User: How can a nanobody grip a surface where small and greasy side chains lie among arginines and a lysine? That is the problem at this site on a bacterial phosphinothricin N-acetyltransferase.

Target: MPLIRPSRDEDVTAITAIYRHHVLTGTGTFEIDPPSEADMASRRADVLSKGLPYLVVEDEGRVIGFAYCNWFKPRPAYRFSAEDSIYMAPDAHRKGMGRALLAELCTQAERAGVRKFLAVIGDSGNAGSIGVHTAVGFNHVGVLKSCGWKFDRWLDVVMMEKPLGAADSTAPQ

Starting nanobody: QLQLVESGGGLVQAGGSMRLSCAASRNIIVFVMGWHRQAPGKQRELVAKIWVEDTEYADSVKGRFTISRDNTKNTVYLQMNSLKVEDTAVYYCAARGLVDGQDYWGQGTQVTVSS

Co-folded model of the target and the binder:
């Protein structure tokens, strides 16, 4: 049975391999060159240094997906608004695991004081990612047309958002 | 922590139908939900479980019972059709957490099928 847990240092190898697949074959990231394990370890350390969640889903001893969030922009005014990132291994065929992982990410980000999640989804044809975010309670905001270039074509960005915790009804701490 | 409360049990004649409900105290999206039963003098056995969109059934109930979930109500259901006297048992709602790996159990509800 799969288990959702905090990432560990030894997970970075598997995380890097999963992300490499999505960099090379998909539109869910606009990166073109796969980052090294050292780059991915550094990115993970940055997330954790802010007290933000970096999660994996493990099935039978194998990491089959990961998710994290970070400030929407690297500016302190965004410290309560985070962009989510979620990636499943290409052979992770259990439907709804992405949904469960994103739901737990929302829960842990809320505990960490995040008041809003933002989803930056490439491309408008990415029905899987749009569907996962919709199922967890994200609302559609809009589409930035033709703002990415990958696989010799223009790609859209779909923007979605979800309020967390008290949202904007109280001052954040 | 997760609290599970079953309802809908009781007495029913063979060939009849009954629907059990299980109310969870929080969002169930990160849990594998299920129903188990224990007949007098027997071990507790899995009846059905639901993993997001996937379902599994014990062979003895396949085609007669249907498990479903309503995530907006944090509720899991067991629709039991074509009931047999052999279905008489205490039925337990169960959950396994995807985050903590722990099992959670309801108190159980009696289902009695009379001939």
């Amino acid at each position: 049975m799969p288990l959702i847990r905090p990432s560990r240092d030894e997970d970075v190898t598997a995380i890097t391999a999963i992300y490499r697949h999505h960099v090379l074959t998909g539109t869910g990231t606009f990166e073109i060159d796969p980052p090294s394990e050292a780059d991915m370890a550094s990115r993970r350390a940055d997330v954790l240094s802010k007290g933000l969640p970096y999660l994996v889903v493990e099935d039978e001893g194998r990491v089959i997906g990961f998710a994290y969030c970070n400030w929407f922009k690297p500016r302190p005014a965004y410290r309560f608004s985070a962009e989510d990132s979620i990636y499943m291994a290409p052979d992770a065929h259990r439907k709804g695991m992405g949904r469960a992982l994103l739901a737990e990410l929302c829960t842990q980000a809320e505990r960490a004081g995040v008041r809003k999640f933002l989803a930056v989804i490439g491309d408008s044809g990415n029905a899987g990612s749009i569907g996962v975010h919709t199922a967890v309670g994200f609302n559609h905001v809009g589409v930035l047309k033709s703002c990415g270039w990958k696989f010799d074509r223009w790609l859209d960005v779909v923007m979605m958002e979800k309020p967390l915790g008290a949202a904007d009804s109280t001052a954040p701490q | 922590q997760l609290q599970l409360v079953e309802s809908g049990g009781g007495l029913v004649q063979a060939g009849g139908s009954m629907r059990l409900s299980c109310a969870a105290s929080r969002n169930i999206i990160v849990f594998v939900m299920g129903w188990h039963r224990q007949a007098p003098g027997k071990q507790r056995e899995l009846v059905a479980k639901i993993w997001v969109e996937d379902t599994e059934y014990a062979d003895s109930v396949k085609g007669r019972f249907t498990i479903s979930r309503d995530n907006t109500k944090n509720t899991v259901y067991l629709q039991m059709n074509s009931l047999k006297v052999e279905d008489t048992a205490v039925y337990y709602c169960a959950a396994r957490g995807l985050v903590d790996g722990q099992d959670y159990w309801g108190q159980g509800t009696q289902v009695t099928v009379s001939s």

Model: It has to cover nonpolar surface without stranding charges away from water. The structures and binding outcomes here are all computational estimates, not measurements. Numbering runs sequentially along each chain and follows no antibody scheme.

The site combines the target's N-terminus with a helix and the loop leading into it. The binder's CDR1 meets target M1, R99 and A100, CDR2 sits around the start of the helix, and CDR3 reaches target I4 and E104.

User: Binder W51, in CDR2, rests against target P2, R94 and M97. Is complex formation favoured or disfavoured by W51D?

Model: Neither, by the predictions, so the starting design stays. The aspartate gives up P2 and M97 but forms a salt bridge with R94, which may offset the lost packing.

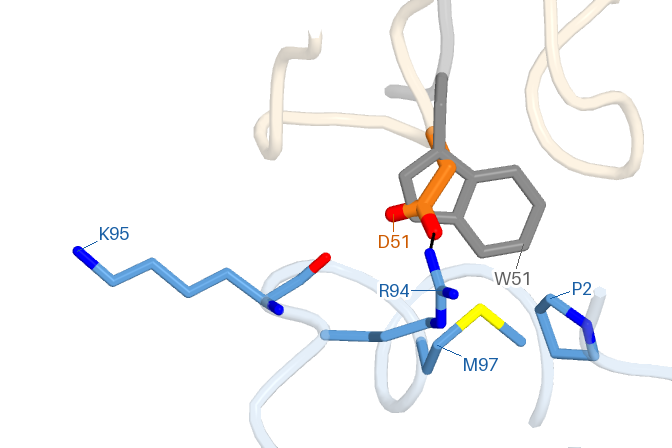
W51D with target P2, R94, K95 and M97; the old side chain is gray, the new one orange and the target blue. Dashes in these pictures mark polar contacts in a single prediction; the text counts only contacts that most of the models share.

User: Binder D100, in CDR3, only grazes target L3. What does D100I do to binding?

Model: It is predicted to impair binding severely, and no reliable bound arrangement emerges. So slight an original contact does not explain the loss.

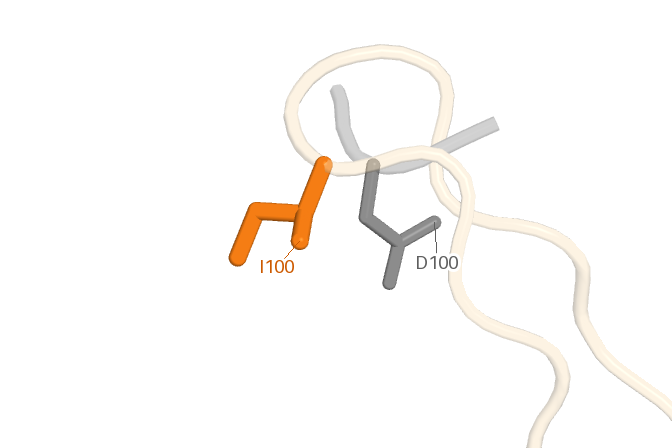
D100I, with no target residue near enough to draw.

User: Binder W51 covers target P2, R94 and M97, while G97 in CDR3 brushes target L3. What happens with W51I/G97L?

Model: Predicted binding stays level, and the pair is not kept. I51 meets target M1, P2 and R94, while L97 finds no lasting partner. Binder V52 gains contact with target M97, and E53 with target K95 and G96, perhaps compensating for the missing ring.

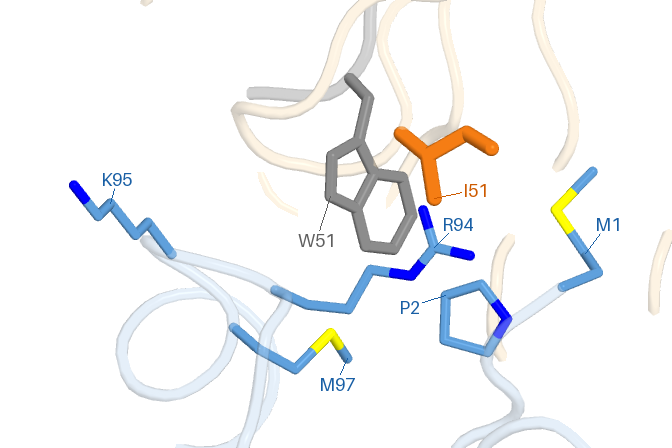
W51I among target M1, P2, R94, K95 and M97.

User: Binder I29 and V30 in CDR1 and V52 in CDR2 touch target R99, A100 and G96, respectively. Would I29G/V30H/V52Q mature affinity?

Model: No, it sharply erodes predicted affinity, leaving no convincing complex. Removing three hydrophobic side chains plausibly weakens the hold on the helix, but no single swap can be blamed.

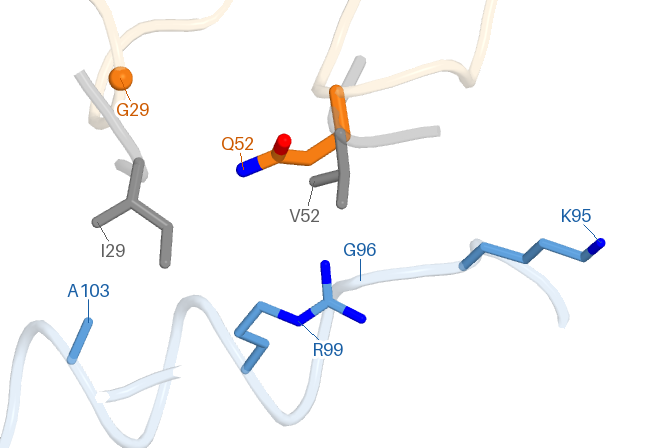
V52Q and I29G beside target K95, G96, R99 and A103.

User: Binder R96, in CDR3, hardly reaches target M1. Is the R96T variant a weaker or stronger partner?

Model: Apparently neither, as modelled. Threonine settles against M1, but that contact seems to add little, and the swap is left behind.

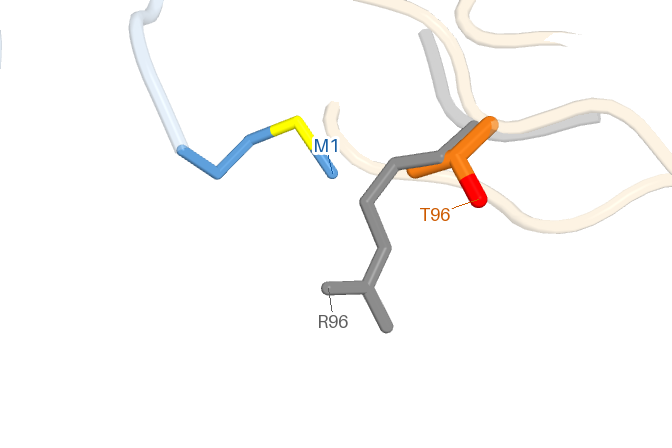
R96T next to target M1.

User: Returning to binder D100 and its faint contact with target L3, is complex formation favoured by D100W?

Model: It is strongly disfavoured in the prediction, with no dependable placement of the binder. Two differently shaped hydrophobic residues fare alike, suggesting that aspartate supports the loop's shape or its exposure to water.

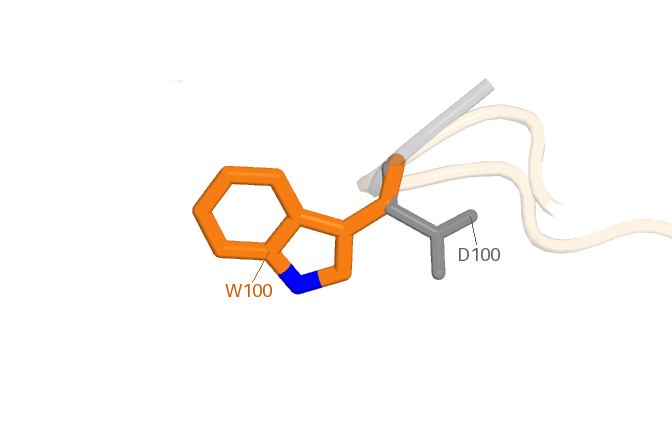
D100W, with no target residue within drawing distance.

User: Binder E53, in CDR2, forms a salt bridge with target R99. Explain what E53D does.

Model: It leaves predicted binding unchanged and is not adopted. The shorter acid makes no persistent target contact, so this particular bridge appears dispensable.

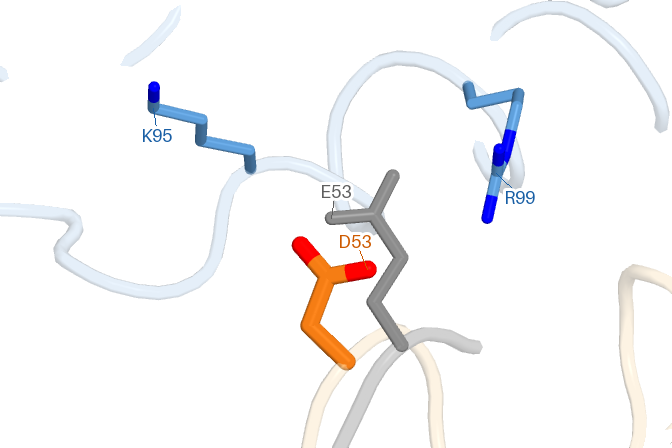
E53D near target K95 and R99.

User: What happens when W51K replaces the binder's ring against target P2, R94 and M97?

Model: Binding is expected to stay level, so tryptophan remains. Lysine has no stable partner, though binder V52 picks up target R99. The tryptophan contacts seem not to be essential.

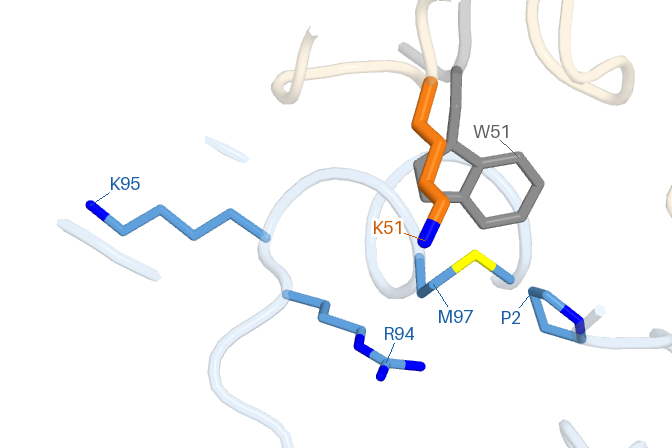
W51K with target P2, R94, K95 and M97.

User: Binder V99, in CDR3, lies against target E104. Would changing it along with that same tryptophan, as W51Y/V99L, mature affinity?

Model: No, computed affinity stays flat, and neither swap is kept. Y51 hydrogen-bonds to target R94 and touches M97, while L99 reaches target I4 as well as E104. Binder V52 gains target R99, but V30 loses target A100, so gains and losses may cancel.

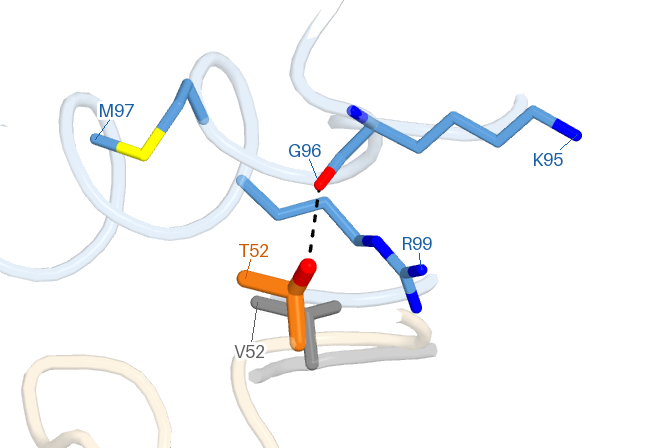
V52T with target K95, G96, M97 and R99.

User: The order of those variants needs correcting: V52T/G97M comes before W51Y/V99L. Binder V52 contacts target G96, and binder G97 skims target L3. Is V52T/G97M a weaker or stronger partner than the starting design?

Model: Much weaker, it appears from the prediction, with no trustworthy bound position. Threonine adds polarity and methionine removes glycine's flexibility, but this pair alone cannot separate their effects.

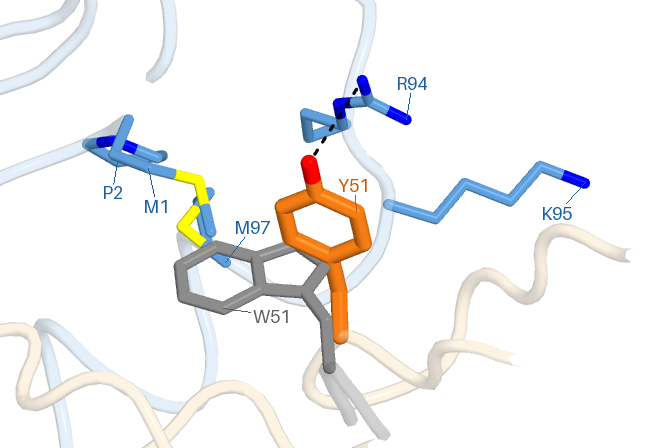
W51Y with target M1, P2, R94, K95 and M97.

User: Binder L98, in CDR3, leans on target I4, and their backbones share a hydrogen bond. Is complex formation favoured or disfavoured by L98I?

Model: Heavily disfavoured, as computed, and no credible complex forms. Isoleucine branches closer to the backbone, which might disturb the fit around that hydrogen bond despite its similar size.

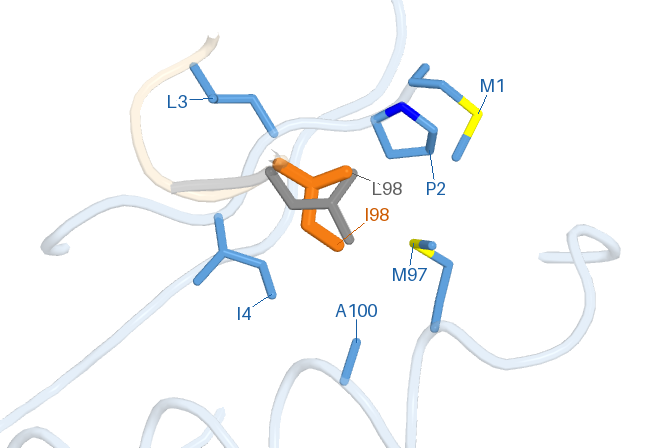
L98I amid target M1, P2, L3, I4, M97 and A100.

User: Binder E53 pairs with target R99, and binder R96 just reaches target M1. What does E53Q/R96M do?

Model: It greatly impairs modelled binding, leaving the binder's placement uncertain. Each position tolerates a different swap alone, and E53D also loses the salt bridge, so the contacts do not account for this result.

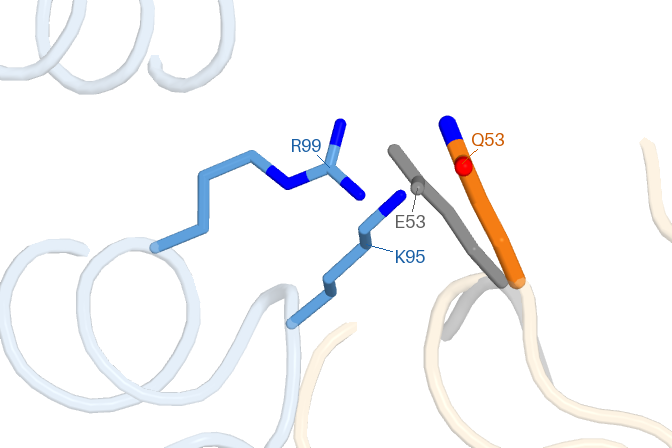
E53Q near target K95 and R99, with the variant laid onto the earlier design's pose.

User: With binder W51 against target P2, R94 and M97, and binder G97 at the edge of target L3, what happens with W51K/G97S?

Model: Predicted binding deteriorates badly, with no well-defined complex. W51K alone is neutral, which implicates serine or the combination. Perhaps a change in CDR3 is harder to absorb once position 51 loses its contacts.

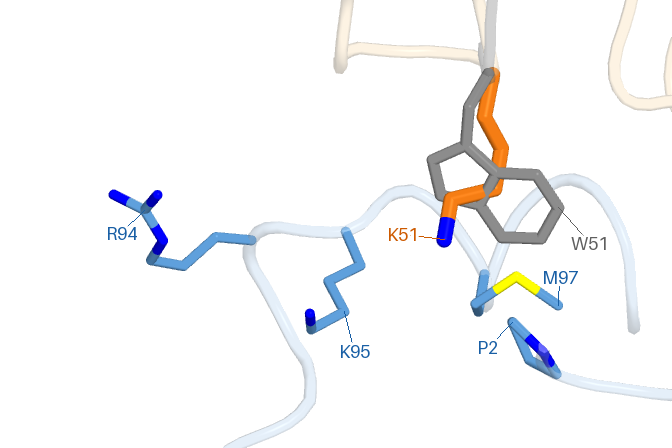
W51K beside target P2, R94, K95 and M97.

User: Binder V30 and V52 cover target A100 and G96, while binder R96 grazes target M1. Would V30D/V52S/R96S count as affinity maturation?

Model: No, predicted affinity falls steeply, and the binder finds no reliable position. Placing a charge against nonpolar A100 could be costly, though these swaps are not isolated.

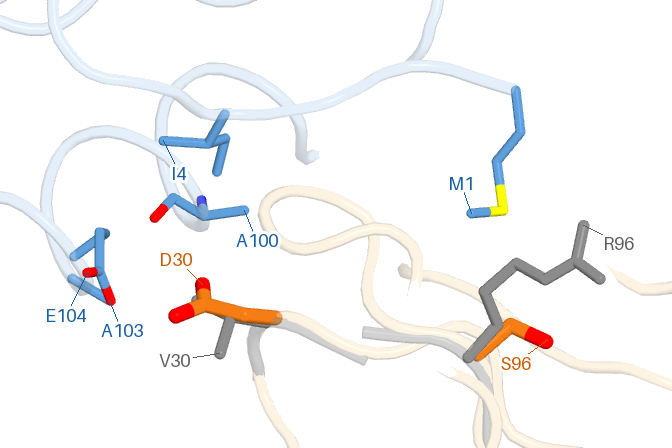
V30D and R96S with target M1, I4, A100, A103 and E104, with the variant laid onto the earlier design's pose.

User: Binder G97 has only that marginal contact with target L3. Does G97M alone make a weaker or stronger partner?

Model: Far weaker, by the prediction, with no convincing bound arrangement. This could explain the V52T/G97M result without implicating threonine. Bulk alone is a poor explanation, since leucine is tolerated here alongside W51I. The starting design remains the best design so far.

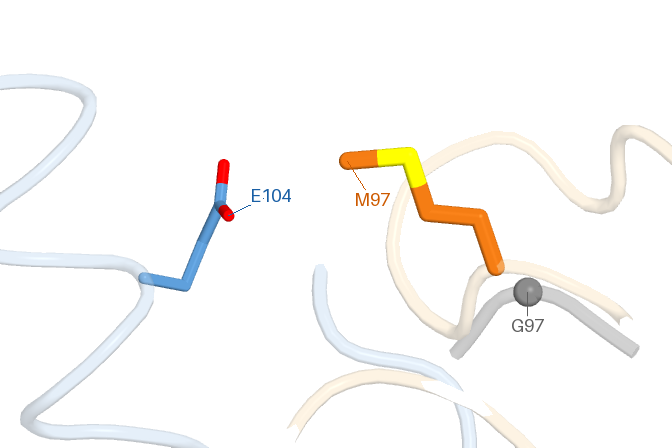
G97M near target E104.

User: Binder V32, in CDR1, touches target M1, and binder V52 sits on target G96. Is complex formation favoured or disfavoured by V32I/V52D?

Model: Favoured, in the prediction, and this becomes the best design so far. D52 lies against target K95 and G96, hydrogen-bonds to the G96 backbone and forms a salt bridge with R99. I32 only brushes M1. Binder E53 loses its bridge to target R99, and L98 its packing against target I4.

An acid suits the start of a helix, where backbone NH groups are exposed, especially with an arginine nearby. That is a plausible source of the gain, but the two swaps are carried forward together and neither is isolated.

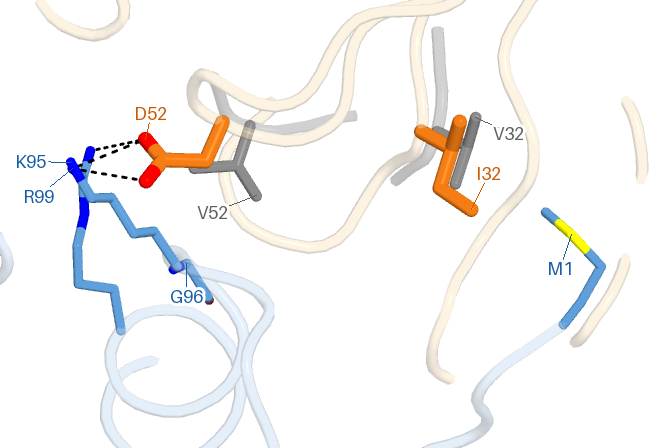
V52D and V32I with target M1, K95, G96 and R99.

User: In that design, binder W51 still touches target P2, R94 and M97. Explain what W51F does.

Model: It enhances predicted binding and joins the best design so far. Phenylalanine keeps M97 and trades P2 and R94 for target G96 and A100. A compact ring without a polar group may fit this nonpolar helix face better. The other swaps at 51 lack V32I/V52D, so the background may matter too.

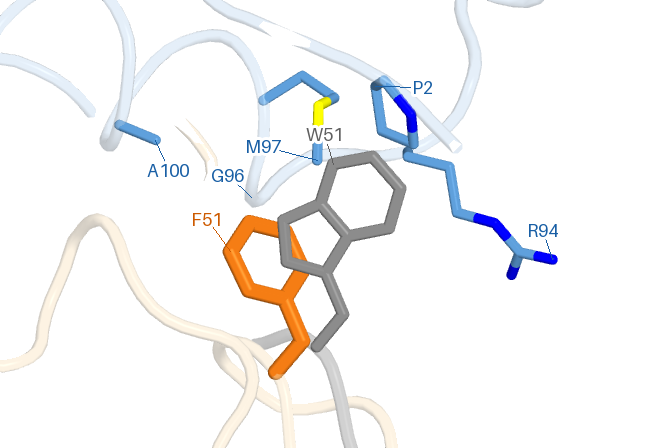
W51F among target P2, R94, G96, M97 and A100.

User: Binder D54, in CDR2, scarcely reaches target R94, while G97 and G101 in CDR3 skim target L3. What happens on adding D54E/G97S/G101L?

Model: Binding is predicted to improve, and all three are kept. E54 forms a salt bridge with R94, L101 rests on L3, and binder L98 gains contact with target M97. S97 has no steady partner. The longer acid and added hydrophobic surface may both help, but their shares are unknown. G97S, also part of the poorly faring W51K/G97S, is at least tolerated here.

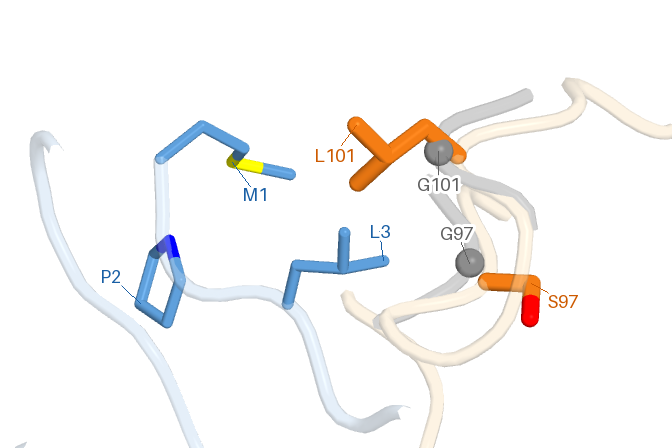
G101L and G97S beside target M1, P2 and L3.

User: Which design is best overall?

Model: The one carrying V32I/W51F/V52D/D54E/G97S/G101L. It is predicted to bind far better than the start, with moderate confidence in the modelled interface.

Its sequence: QLQLVESGGGLVQAGGSMRLSCAASRNIIVFIMGWHRQAPGKQRELVAKIFDEETEYADSVKGRFTISRDNTKNTVYLQMNSLKVEDTAVYYCAARSLVDLQDYWGQGTQVTVSS

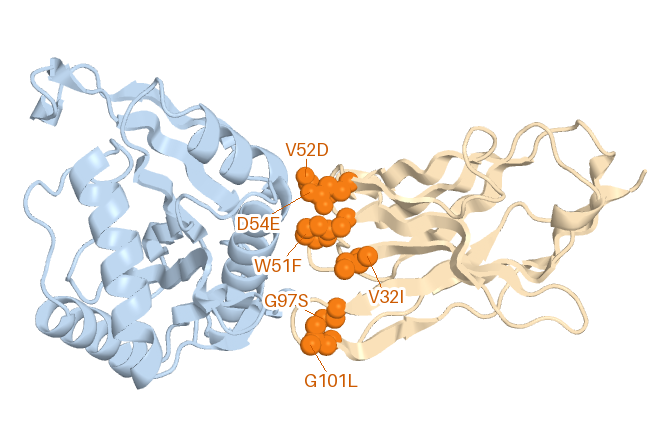
The whole final complex, with the target pale blue, the binder pale orange and the changed side chains as orange spheres.

User: What does this target want from a binder?

Model: The predictions favour a nonpolar centre bordered by well-placed acids. Binder I29, V30 and F51 cover the target helix around G96, M97, A100 and A103, with phenylalanine preferred to tryptophan at the otherwise tolerant position 51. Binder D52 and E54 pair with target R99 and R94, although both arrive alongside other swaps.

In CDR3, they favour leucine at 98, with its backbone bond to target I4, and hydrophobic residues at 99 and 101 against target E104 and L3. Binder I32 and R96 cover target M1.

They argue against isoleucine at binder 98, methionine at 97 and large hydrophobic replacements for D100. Combined swaps that strip hydrophobic side chains from the helix-facing positions also fare poorly, as does E53Q/R96M. Even a residue that hardly meets the target can matter greatly to predicted binding.